Biochemist: The target is an HTH araC/xylS-type domain-containing protein from the Bacteroidota/Chlorobiota group: MTIYQAEINRIKRNCYSNKSRINTVVEARRSIEHSFDKALTLNLLSHHCFTSKYHLLRLFKRYYGQTPTQYLTEKRISIAKELLTNGYNVTDTCYEIGIESPSSFSTLFKMHTGVTPSQ

The starting antibody Fv, numbered sequentially along each chain, is: VH: DVQLQESGPSLVKPSQTLSLTCSVTGDSISSNYWSWIRKFPGNRLEYMGYVIDPSSSNYNPSLKSRISITRDTSKNQYYLDLNSVTTEDTATYYCANLTFEYWGQGTLVTVSA VL: DIVLTQSPATLSVTPGNSVSLSCRASQSIEDDLHWYQQKSHESPRLLIKYADTLESGIPSRFRGRGRGTRFRLSINSVETEDFGMYFCQQEYSEISTFGGGTKLEIK

Modelled complex:
Amino acid sequence: MTIYQAEINRIKRNCYSNKSRINTVVEARRSIEHSFDKALTLNLLSHHCFTSKYHLLRLFKRYYGQTPTQYLTEKRISIAKELLTNGYNVTDTCYEIGIESPSSFSTLFKMHTGVTPSQ
Amino acid sequence: DVQLQESGPSLVKPSQTLSLTCSVTGDSISSNYWSWIRKFPGNRLEYMGYVIDPSSSNYNPSLKSRISITRDTSKNQYYLDLNSVTTEDTATYYCANLTFEYWGQGTLVTVSA
Amino acid sequence: DIVLTQSPATLSVTPGNSVSLSCRASQSIEDDLHWYQQKSHESPRLLIKYADTLESGIPSRFRGRGRGTRFRLSINSVETEDFGMYFCQQEYSEISTFGGGTKLEIK
């Protein structure tokens, strides 16, 4: 706990400088890249980075050009394209990329690719 | 192509509630986050506040408990409610995303007896 | 409350000449200062974000600089489409504020 608390305090101090702002965004991106298949929410990301949702959104947009939610969706759709090409059906694809609803997946997929998953 | 369009009354009487809708097309309202801004006669801009989700809203202190910003993801819309208006609330009202790349075209609301 | 003071209130210029607009903050806002153009009957248009970063699609004749409390927007060789209102905005605090604007008009 003491080591954990010291690390939490270090991260907090780093999030209030330009260098720590960059590190905060890099950590948020890493979380998305490694955990896109989990129930990864803006709440969890902002809590992990010890910042408000407001500041995380602004920082992530500043350095990656997108909101964290947009980045996560693009990552999921990118992986979904690979799975569908490799013969996964829509239901198994949803499970693998962490989207609970096939209808929500189809809508997002068409929005980002121009076609439905079955195409 | 994200587009925002304000709608609502153009005339509101003093002491009533001003209610406006922002309709968003070309993107899901859940993939971005949303603000209201107004421009007074004389070209002064005022940031009114934002909504991220029902538990994460913040408002300009000058508007305090008079303002509420909410959203409805099923309709792809978000809303402004401004209570107890006076003639000083006469302005052009804009919706915009939180980082201000996308703006509605604005709607003039006049508060007069 | 962070007050942004823009000067001058009005700036008259002949096309082809260069101008510089000022924005001063009542406290340090680091580089969290953004510039907007608004023409009559249009919505504000983002020009410069974070004091010096040109928004995509904005002509390179626009340039921002500054940090802390003093910021400037420069327009090199003003063109006729550049006339209108210019606003600075801070997002250092969660509740943003705007400057009072500078009107750029033809001389």

Structural biologist: Every structure and binding outcome here is predicted, not measured.

Biochemist: The first variant combines H:S30R, H:S55N and L:D31N. Heavy-chain H:Ser30 and H:Ser55 graze the target's Thr69 and Lys53, respectively; light-chain L:Asp31 salt-bridges to its Arg62. Is this bad news for binding?

Structural biologist: Yes, the prediction is far worse, with no reliable placement. Removing an acid and adding a base may suit this positively charged surface poorly.

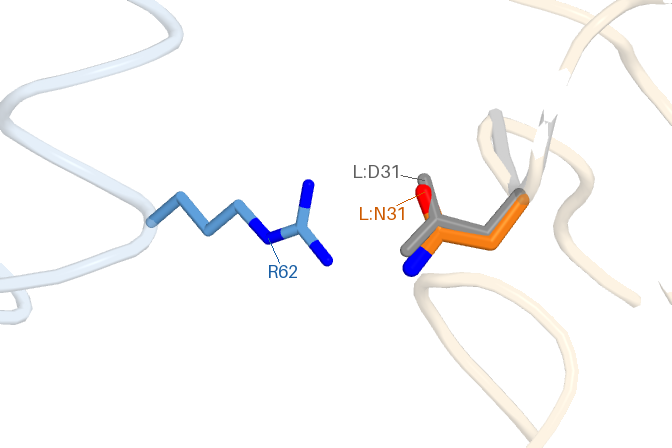
L:D31N near Arg62, overlaid on the earlier pose, with the old side chain gray, the new orange and target residues blue. Only one of the repeated predictions is pictured each time, with dashes for its possible hydrogen bonds; the text goes by what most predictions agree on, which may be fewer bonds.

Biochemist: H:Tyr33 lies against Leu57 and Thr67 and hydrogen-bonds to Thr69; H:Asp53 pairs with Lys53. With H:Y33V and H:D53Y, would binding strengthen?

Structural biologist: No, it is predicted to weaken sharply, and the pose is uncertain. Losing the salt bridge could contribute, but the substitutions can't be separated.

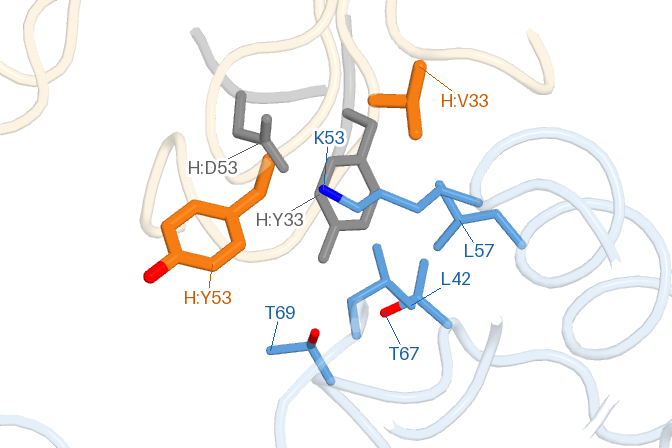
H:Y33V and H:D53Y overlaid on the earlier pose, near Lys53, Leu57, Thr67 and Thr69.

Biochemist: H:Ser56 hydrogen-bonds to Lys53, while L:Tyr50 hydrogen-bonds to Arg58 and rests on Arg62. Does the antibody bind better with H:S56P and L:Y50F?

Structural biologist: No, far worse in the model, with no dependable pose. Each removes a hydroxyl, and proline may also distort CDR-H2.

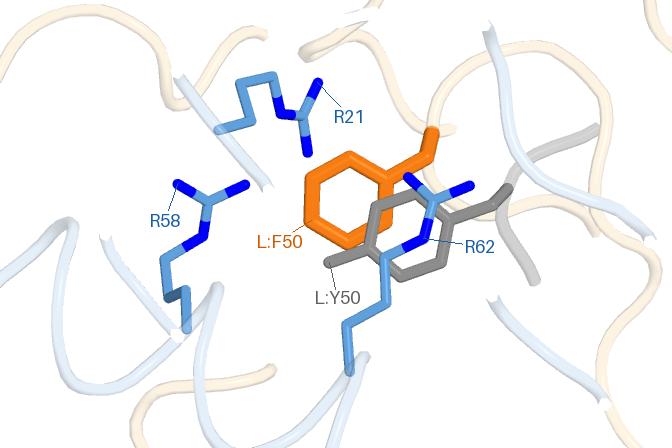
L:Y50F beside Arg21, Arg58 and Arg62.

Biochemist: Would I regret ordering H:S56D alone, at that Lys53 hydrogen bond?

Structural biologist: Not really; predicted binding is about the same, so the starting design remains the current lead. The aspartate nestles against Lys53 and forms a salt bridge, perhaps adding little because H:Asp53 already pairs with that lysine.

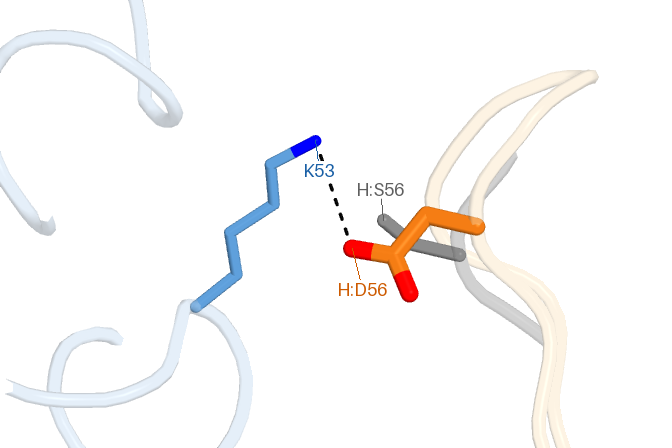
H:S56D beside Lys53.

Biochemist: Verdict on H:Y33R, L:Y50F and L:S93I? The tyrosines make the contacts already described, and L:Ser93 brushes Tyr54.

Structural biologist: Strongly detrimental by prediction, with no settled pose. The arginine may be repelled by nearby target bases, though the other substitutions could matter as much.

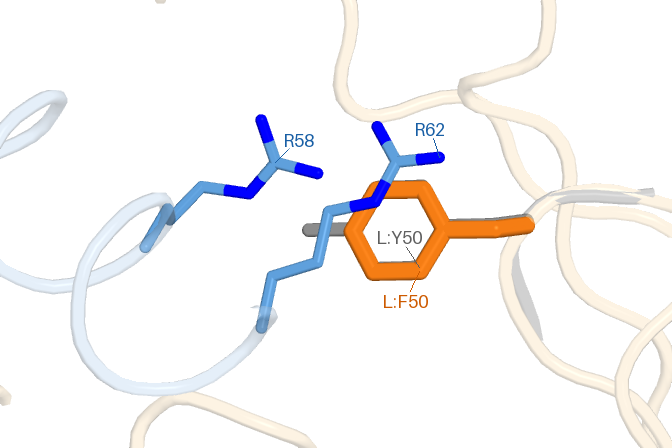
L:Y50F overlaid on the earlier pose, near Arg58 and Arg62.

Biochemist: Next, H:S56D returns with L:D31E, at the Arg62 salt bridge, and L:E91D. L:Glu91 holds Arg58 through packing, charge and a backbone hydrogen bond. Bad news?

Structural biologist: No, good news: predicted binding improves, and this becomes the current lead. H:Asp56 pairs with Lys53, the longer L:Glu31 bridges Arg21 and Arg62, and L:Asp91 keeps Arg58 while adding a backbone hydrogen bond to Tyr54. Elsewhere, L:Asp32 gains Arg21, H:Asp27 reaches Gln70 and H:Leu98 meets Leu57. Since H:S56D alone is neutral, better-fitting light-chain acids probably contribute.

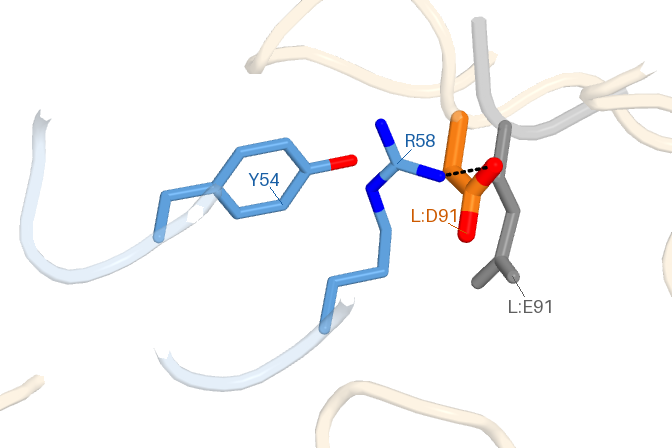
L:E91D beside Tyr54 and Arg58.

Biochemist: L:Tyr50 now hydrogen-bonds to both the side chain and backbone of Arg58, still resting on Arg62. Would L:Y50D strengthen binding?

Structural biologist: No, expect it to weaken greatly; the model cannot place this variant with confidence. Even beside arginines, a short acid apparently cannot replace tyrosine's ring and reach.

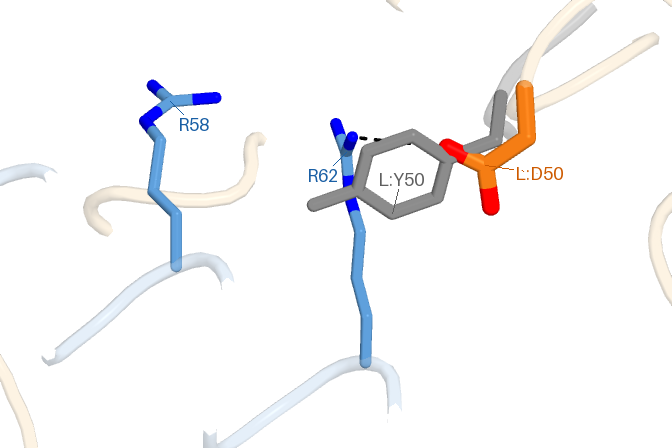
L:Y50D beside Arg58 and Arg62.

Biochemist: Is binding better with H:S31N, L:Y50F and L:D91L? H:Ser31 touches Gln70 and makes a backbone hydrogen bond with Thr67; the other two residues hold Arg58.

Structural biologist: No, computed binding is far worse and the pose unresolved. Stripping both a hydroxyl and a charge from around Arg58 is a plausible cause.

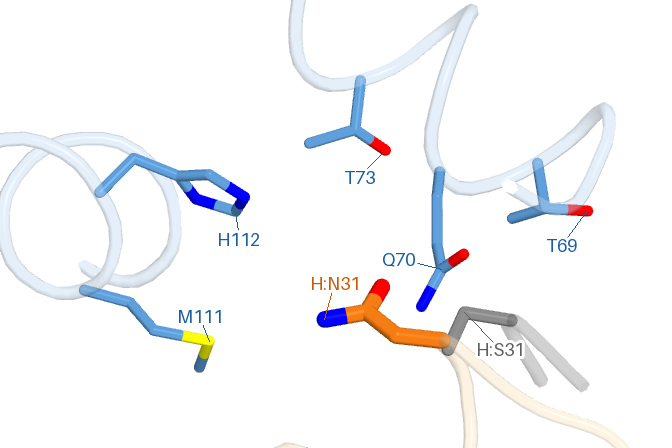
H:S31N near Thr69, Gln70, Thr73 and His112.

Biochemist: On the heavy chain, H:Tyr50 leans against Tyr54. Would I regret ordering H:Y50E?

Structural biologist: Probably; predicted binding gets worse, without a trustworthy pose. Tyr54 likely prefers a hydrophobic neighbor to a carboxylate.

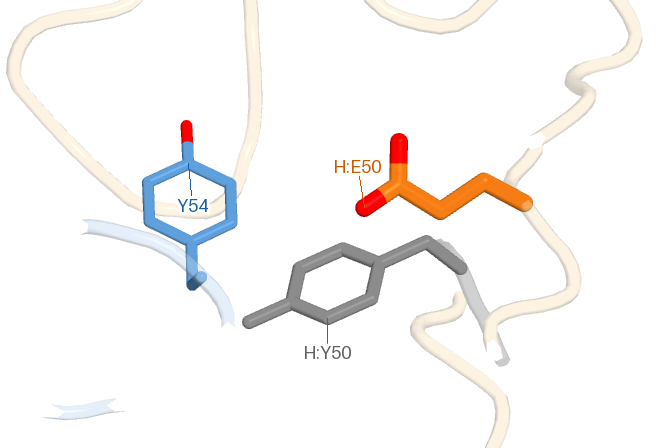
H:Y50E beside Tyr54.

Biochemist: Verdict on L:Y50M, replacing the tyrosine against Arg58 and Arg62?

Structural biologist: Heavily detrimental in the prediction, with no clear docking position. Methionine offers bulk but neither ring nor hydroxyl, so greasiness alone seems insufficient.

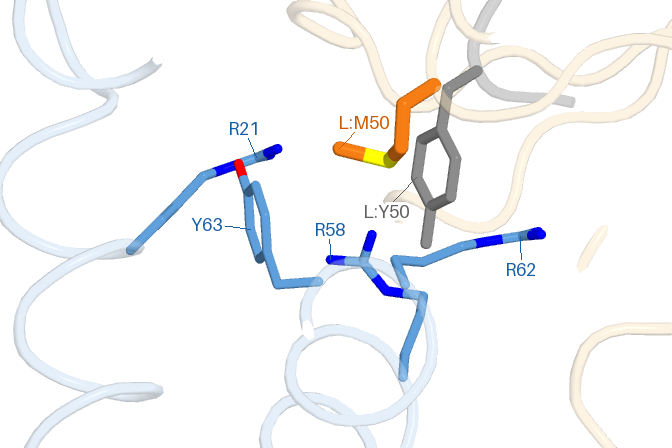
L:Y50M near Arg21, Arg58, Arg62 and Tyr63.

Biochemist: In the current lead, H:Tyr33 contacts Leu42 and Leu57, H:Tyr50 contacts Tyr54, and L:Tyr92 skims Arg21 and His55. Are H:Y33D, H:Y50L and L:Y92S together bad news?

Structural biologist: Yes, modelled binding is worse. H:Leu50 still meets Tyr54, but H:Asp33 and L:Ser92 hardly reach the target. The pose shifts, breaking the links from H:Asp27 to Gln70, H:Ser31 to Thr67 and H:Glu101 to Lys61. Those losses may explain the drop, though no single substitution can be blamed.

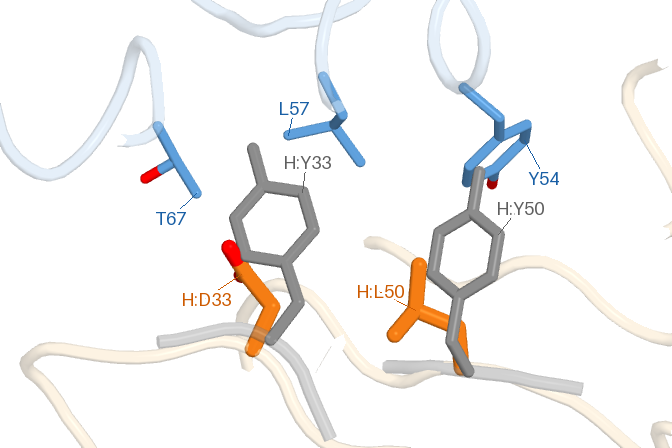
H:Y33D and H:Y50L near Tyr54, Leu57 and Thr67, with the earlier binder overlaid on the new pose.

Biochemist: H:Asn97 grazes Lys61, L:Tyr92 is similarly peripheral, and L:Glu94 hydrogen-bonds to Ser52 while touching Tyr54. Would H:N97T, L:Y92E and L:E94L strengthen binding?

Structural biologist: No, the prediction has it weakening. H:Thr97 makes no lasting contact, and L:Glu92 only brushes His55 and Arg58. L:Leu94 keeps Tyr54 but loses the Ser52 hydrogen bond, a possible cost.

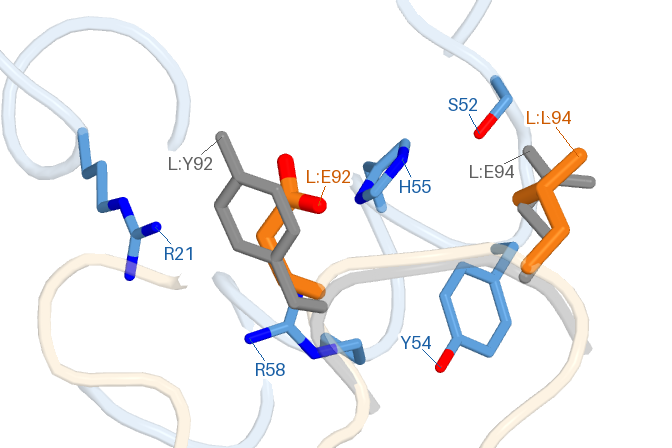
L:E94L and L:Y92E near Ser52, Tyr54, His55 and Arg58.

Biochemist: H:Ser31 contacts Thr67 and Gln70, while H:Asn32 only skirts those residues and Lys61. Is binding better with H:S31Y and H:N32D?

Structural biologist: Yes, better by prediction, and both carry forward into the current lead. H:Tyr31 keeps the backbone bond to Thr67 and spreads across Thr69, Gln70, Thr73 and His112. H:Asp32 salt-bridges to Lys61, which also gains a hydrogen bond from H:Thr99, although H:Leu98 leaves Leu57. Broader packing and charge pairing could both help.

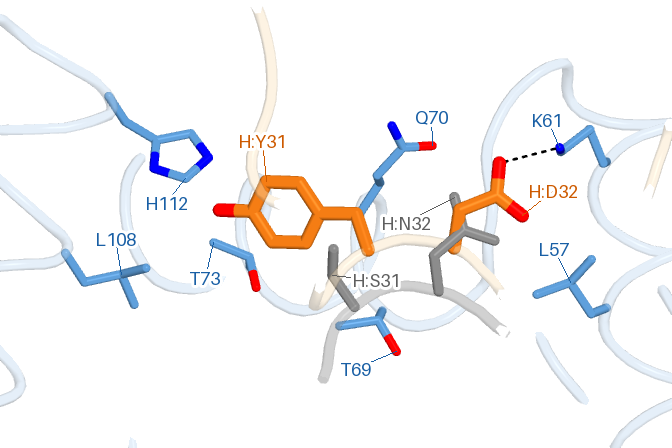
H:S31Y and H:N32D near Lys61, Thr69, Gln70, Thr73 and His112.

Biochemist: L:Asp32 pairs with Arg21 and Arg58, L:Asp91 holds Tyr54 and Arg58, and L:Glu94 meets Ser52 and Tyr54. Would I regret ordering L:D32E, L:D91E and L:E94F?

Structural biologist: Probably; expected binding is far worse, with no credible pose. Glutamate at L:91 is accommodated in the starting design, so suspicion falls more on lengthening both acids together or losing L:Glu94.

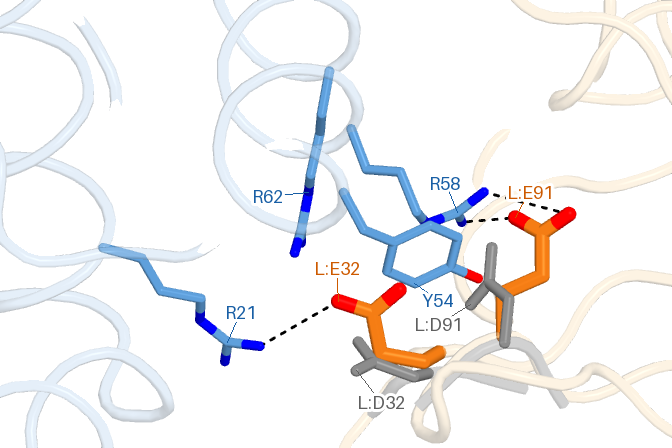
L:D91E and L:D32E near Arg21, Tyr54, Arg58 and Arg62.

Biochemist: H:Tyr33 now lies against Leu42, Lys53 and Leu57, hydrogen-bonding to the Lys53 backbone. H:Glu101 pairs with Lys61, and L:Tyr50 rests on Arg62. Verdict on H:Y33R, H:E101M and L:Y50V?

Structural biologist: Severely detrimental, as predicted here, and the placement is uncertain. Adding a base, deleting an acid and removing the ring from Arg62 could each hurt.

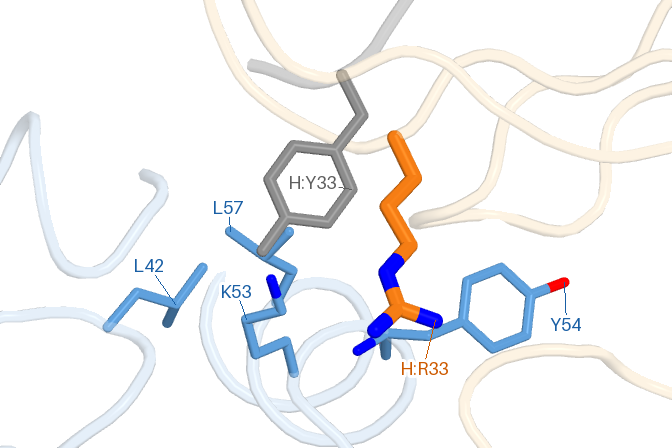
H:Y33R near Leu42, Lys53, Tyr54 and Leu57.

Biochemist: L:Tyr92 only just reaches Arg21. Is L:Y92K bad news?

Structural biologist: No, neither good nor bad in the model, and the current lead stays. The lysine puts a like charge near Arg21, but perhaps this peripheral position is too loosely engaged to matter.

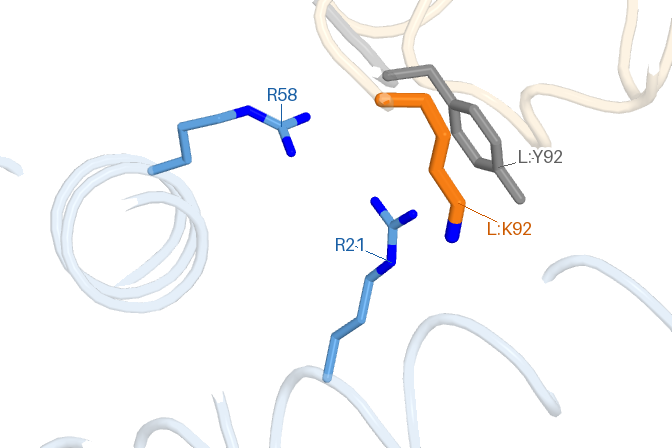
L:Y92K near Arg21 and Arg58.

Biochemist: H:Asp27 hydrogen-bonds to Gln70, H:Asn97 grazes Lys61, and L:Tyr50 covers Arg62. Would H:D27T, H:N97K and L:Y50W strengthen binding?

Structural biologist: No, it is predicted to weaken. The tryptophan lies against Arg58 and Arg62, but H:Thr27 loses Gln70, H:Lys97 sits near the like-charged Lys61, and H:Tyr31 slips off Thr73. The heavy-chain changes may be responsible, so tryptophan's own effect remains unclear.

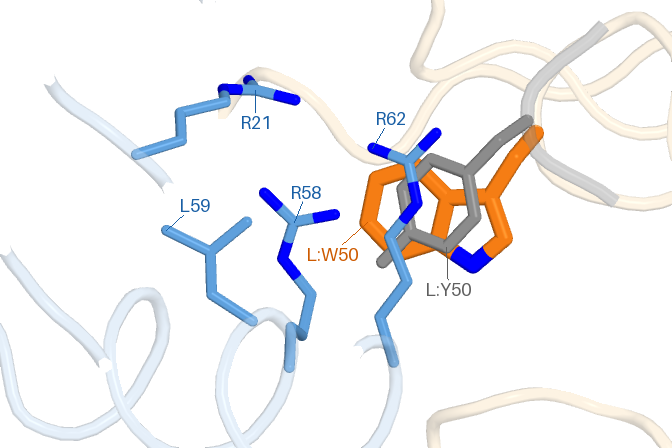
L:Y50W near Arg21, Arg58, Leu59 and Arg62.

Biochemist: Is binding better with H:Y33G, removing the ring that contacts Leu42, Lys53 and Leu57?

Structural biologist: Yes, computed binding is better, making this the current lead. Glycine scarcely contacts Leu57, and L:Ser93 loses a backbone hydrogen bond to Tyr54. However, H:Ile52 now settles against Tyr54 and Leu57, and H:Asp56 against Lys53. Clearing the bulk may let CDR-H2 sit closer. Valine, aspartate and arginine appear here only alongside other substitutions, so their individual effects are unknown.

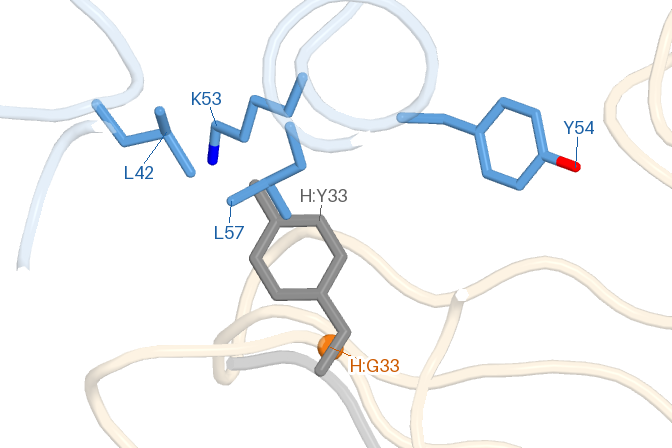
H:Y33G near Leu42, Lys53, Tyr54 and Leu57.

Biochemist: Which design is best overall?

Structural biologist: That one, carrying H:S31Y, H:N32D, H:Y33G, H:S56D, L:D31E and L:E91D. It is predicted to bind far better than the start, with a confidently modelled interface: VH: DVQLQESGPSLVKPSQTLSLTCSVTGDSISYDGWSWIRKFPGNRLEYMGYVIDPSDSNYNPSLKSRISITRDTSKNQYYLDLNSVTTEDTATYYCANLTFEYWGQGTLVTVSA VL: DIVLTQSPATLSVTPGNSVSLSCRASQSIEEDLHWYQQKSHESPRLLIKYADTLESGIPSRFRGRGRGTRFRLSINSVETEDFGMYFCQQDYSEISTFGGGTKLEIK

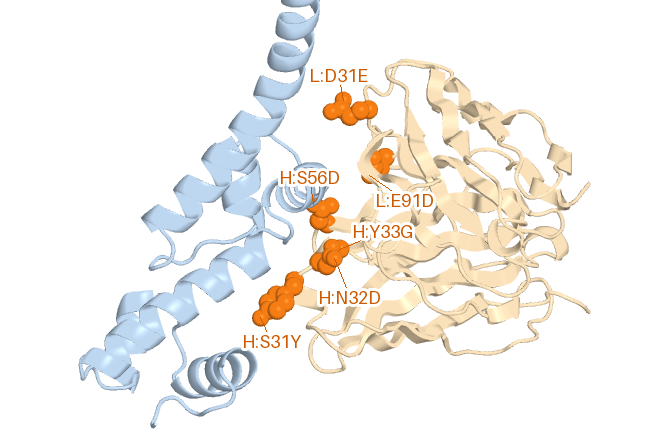
The final complex, with the target pale blue, the binder pale orange and side chains that differ from the start as orange spheres.

Biochemist: What does this target want from a binder?

Structural biologist: The predictions favor acids facing its basic residues: H:Asp53 and H:Asp56 at Lys53, H:Asp32 and H:Glu101 at Lys61, and L:Glu30, L:Glu31, L:Asp32 and L:Asp91 around Arg21, Arg58 and Arg62. They favor hydrophobic H:Tyr50, H:Ile52 and H:Leu98 over the Tyr54 and Leu57 patch, with glycine leaving room at H:33. Tyrosine suits H:31, against Thr69 and Gln70, and L:50, against Arg58 and Arg62. Polar partners for Gln70 and Ser52, H:Asp27 and L:Glu94, complete the interface.

They disfavor an acid in place of either Tyr50, and methionine at L:50. Less certainly, since the evidence comes from combined substitutions, avoid removing paired acids, putting phenylalanine at L:50 or adding positive charge near the target's lysines.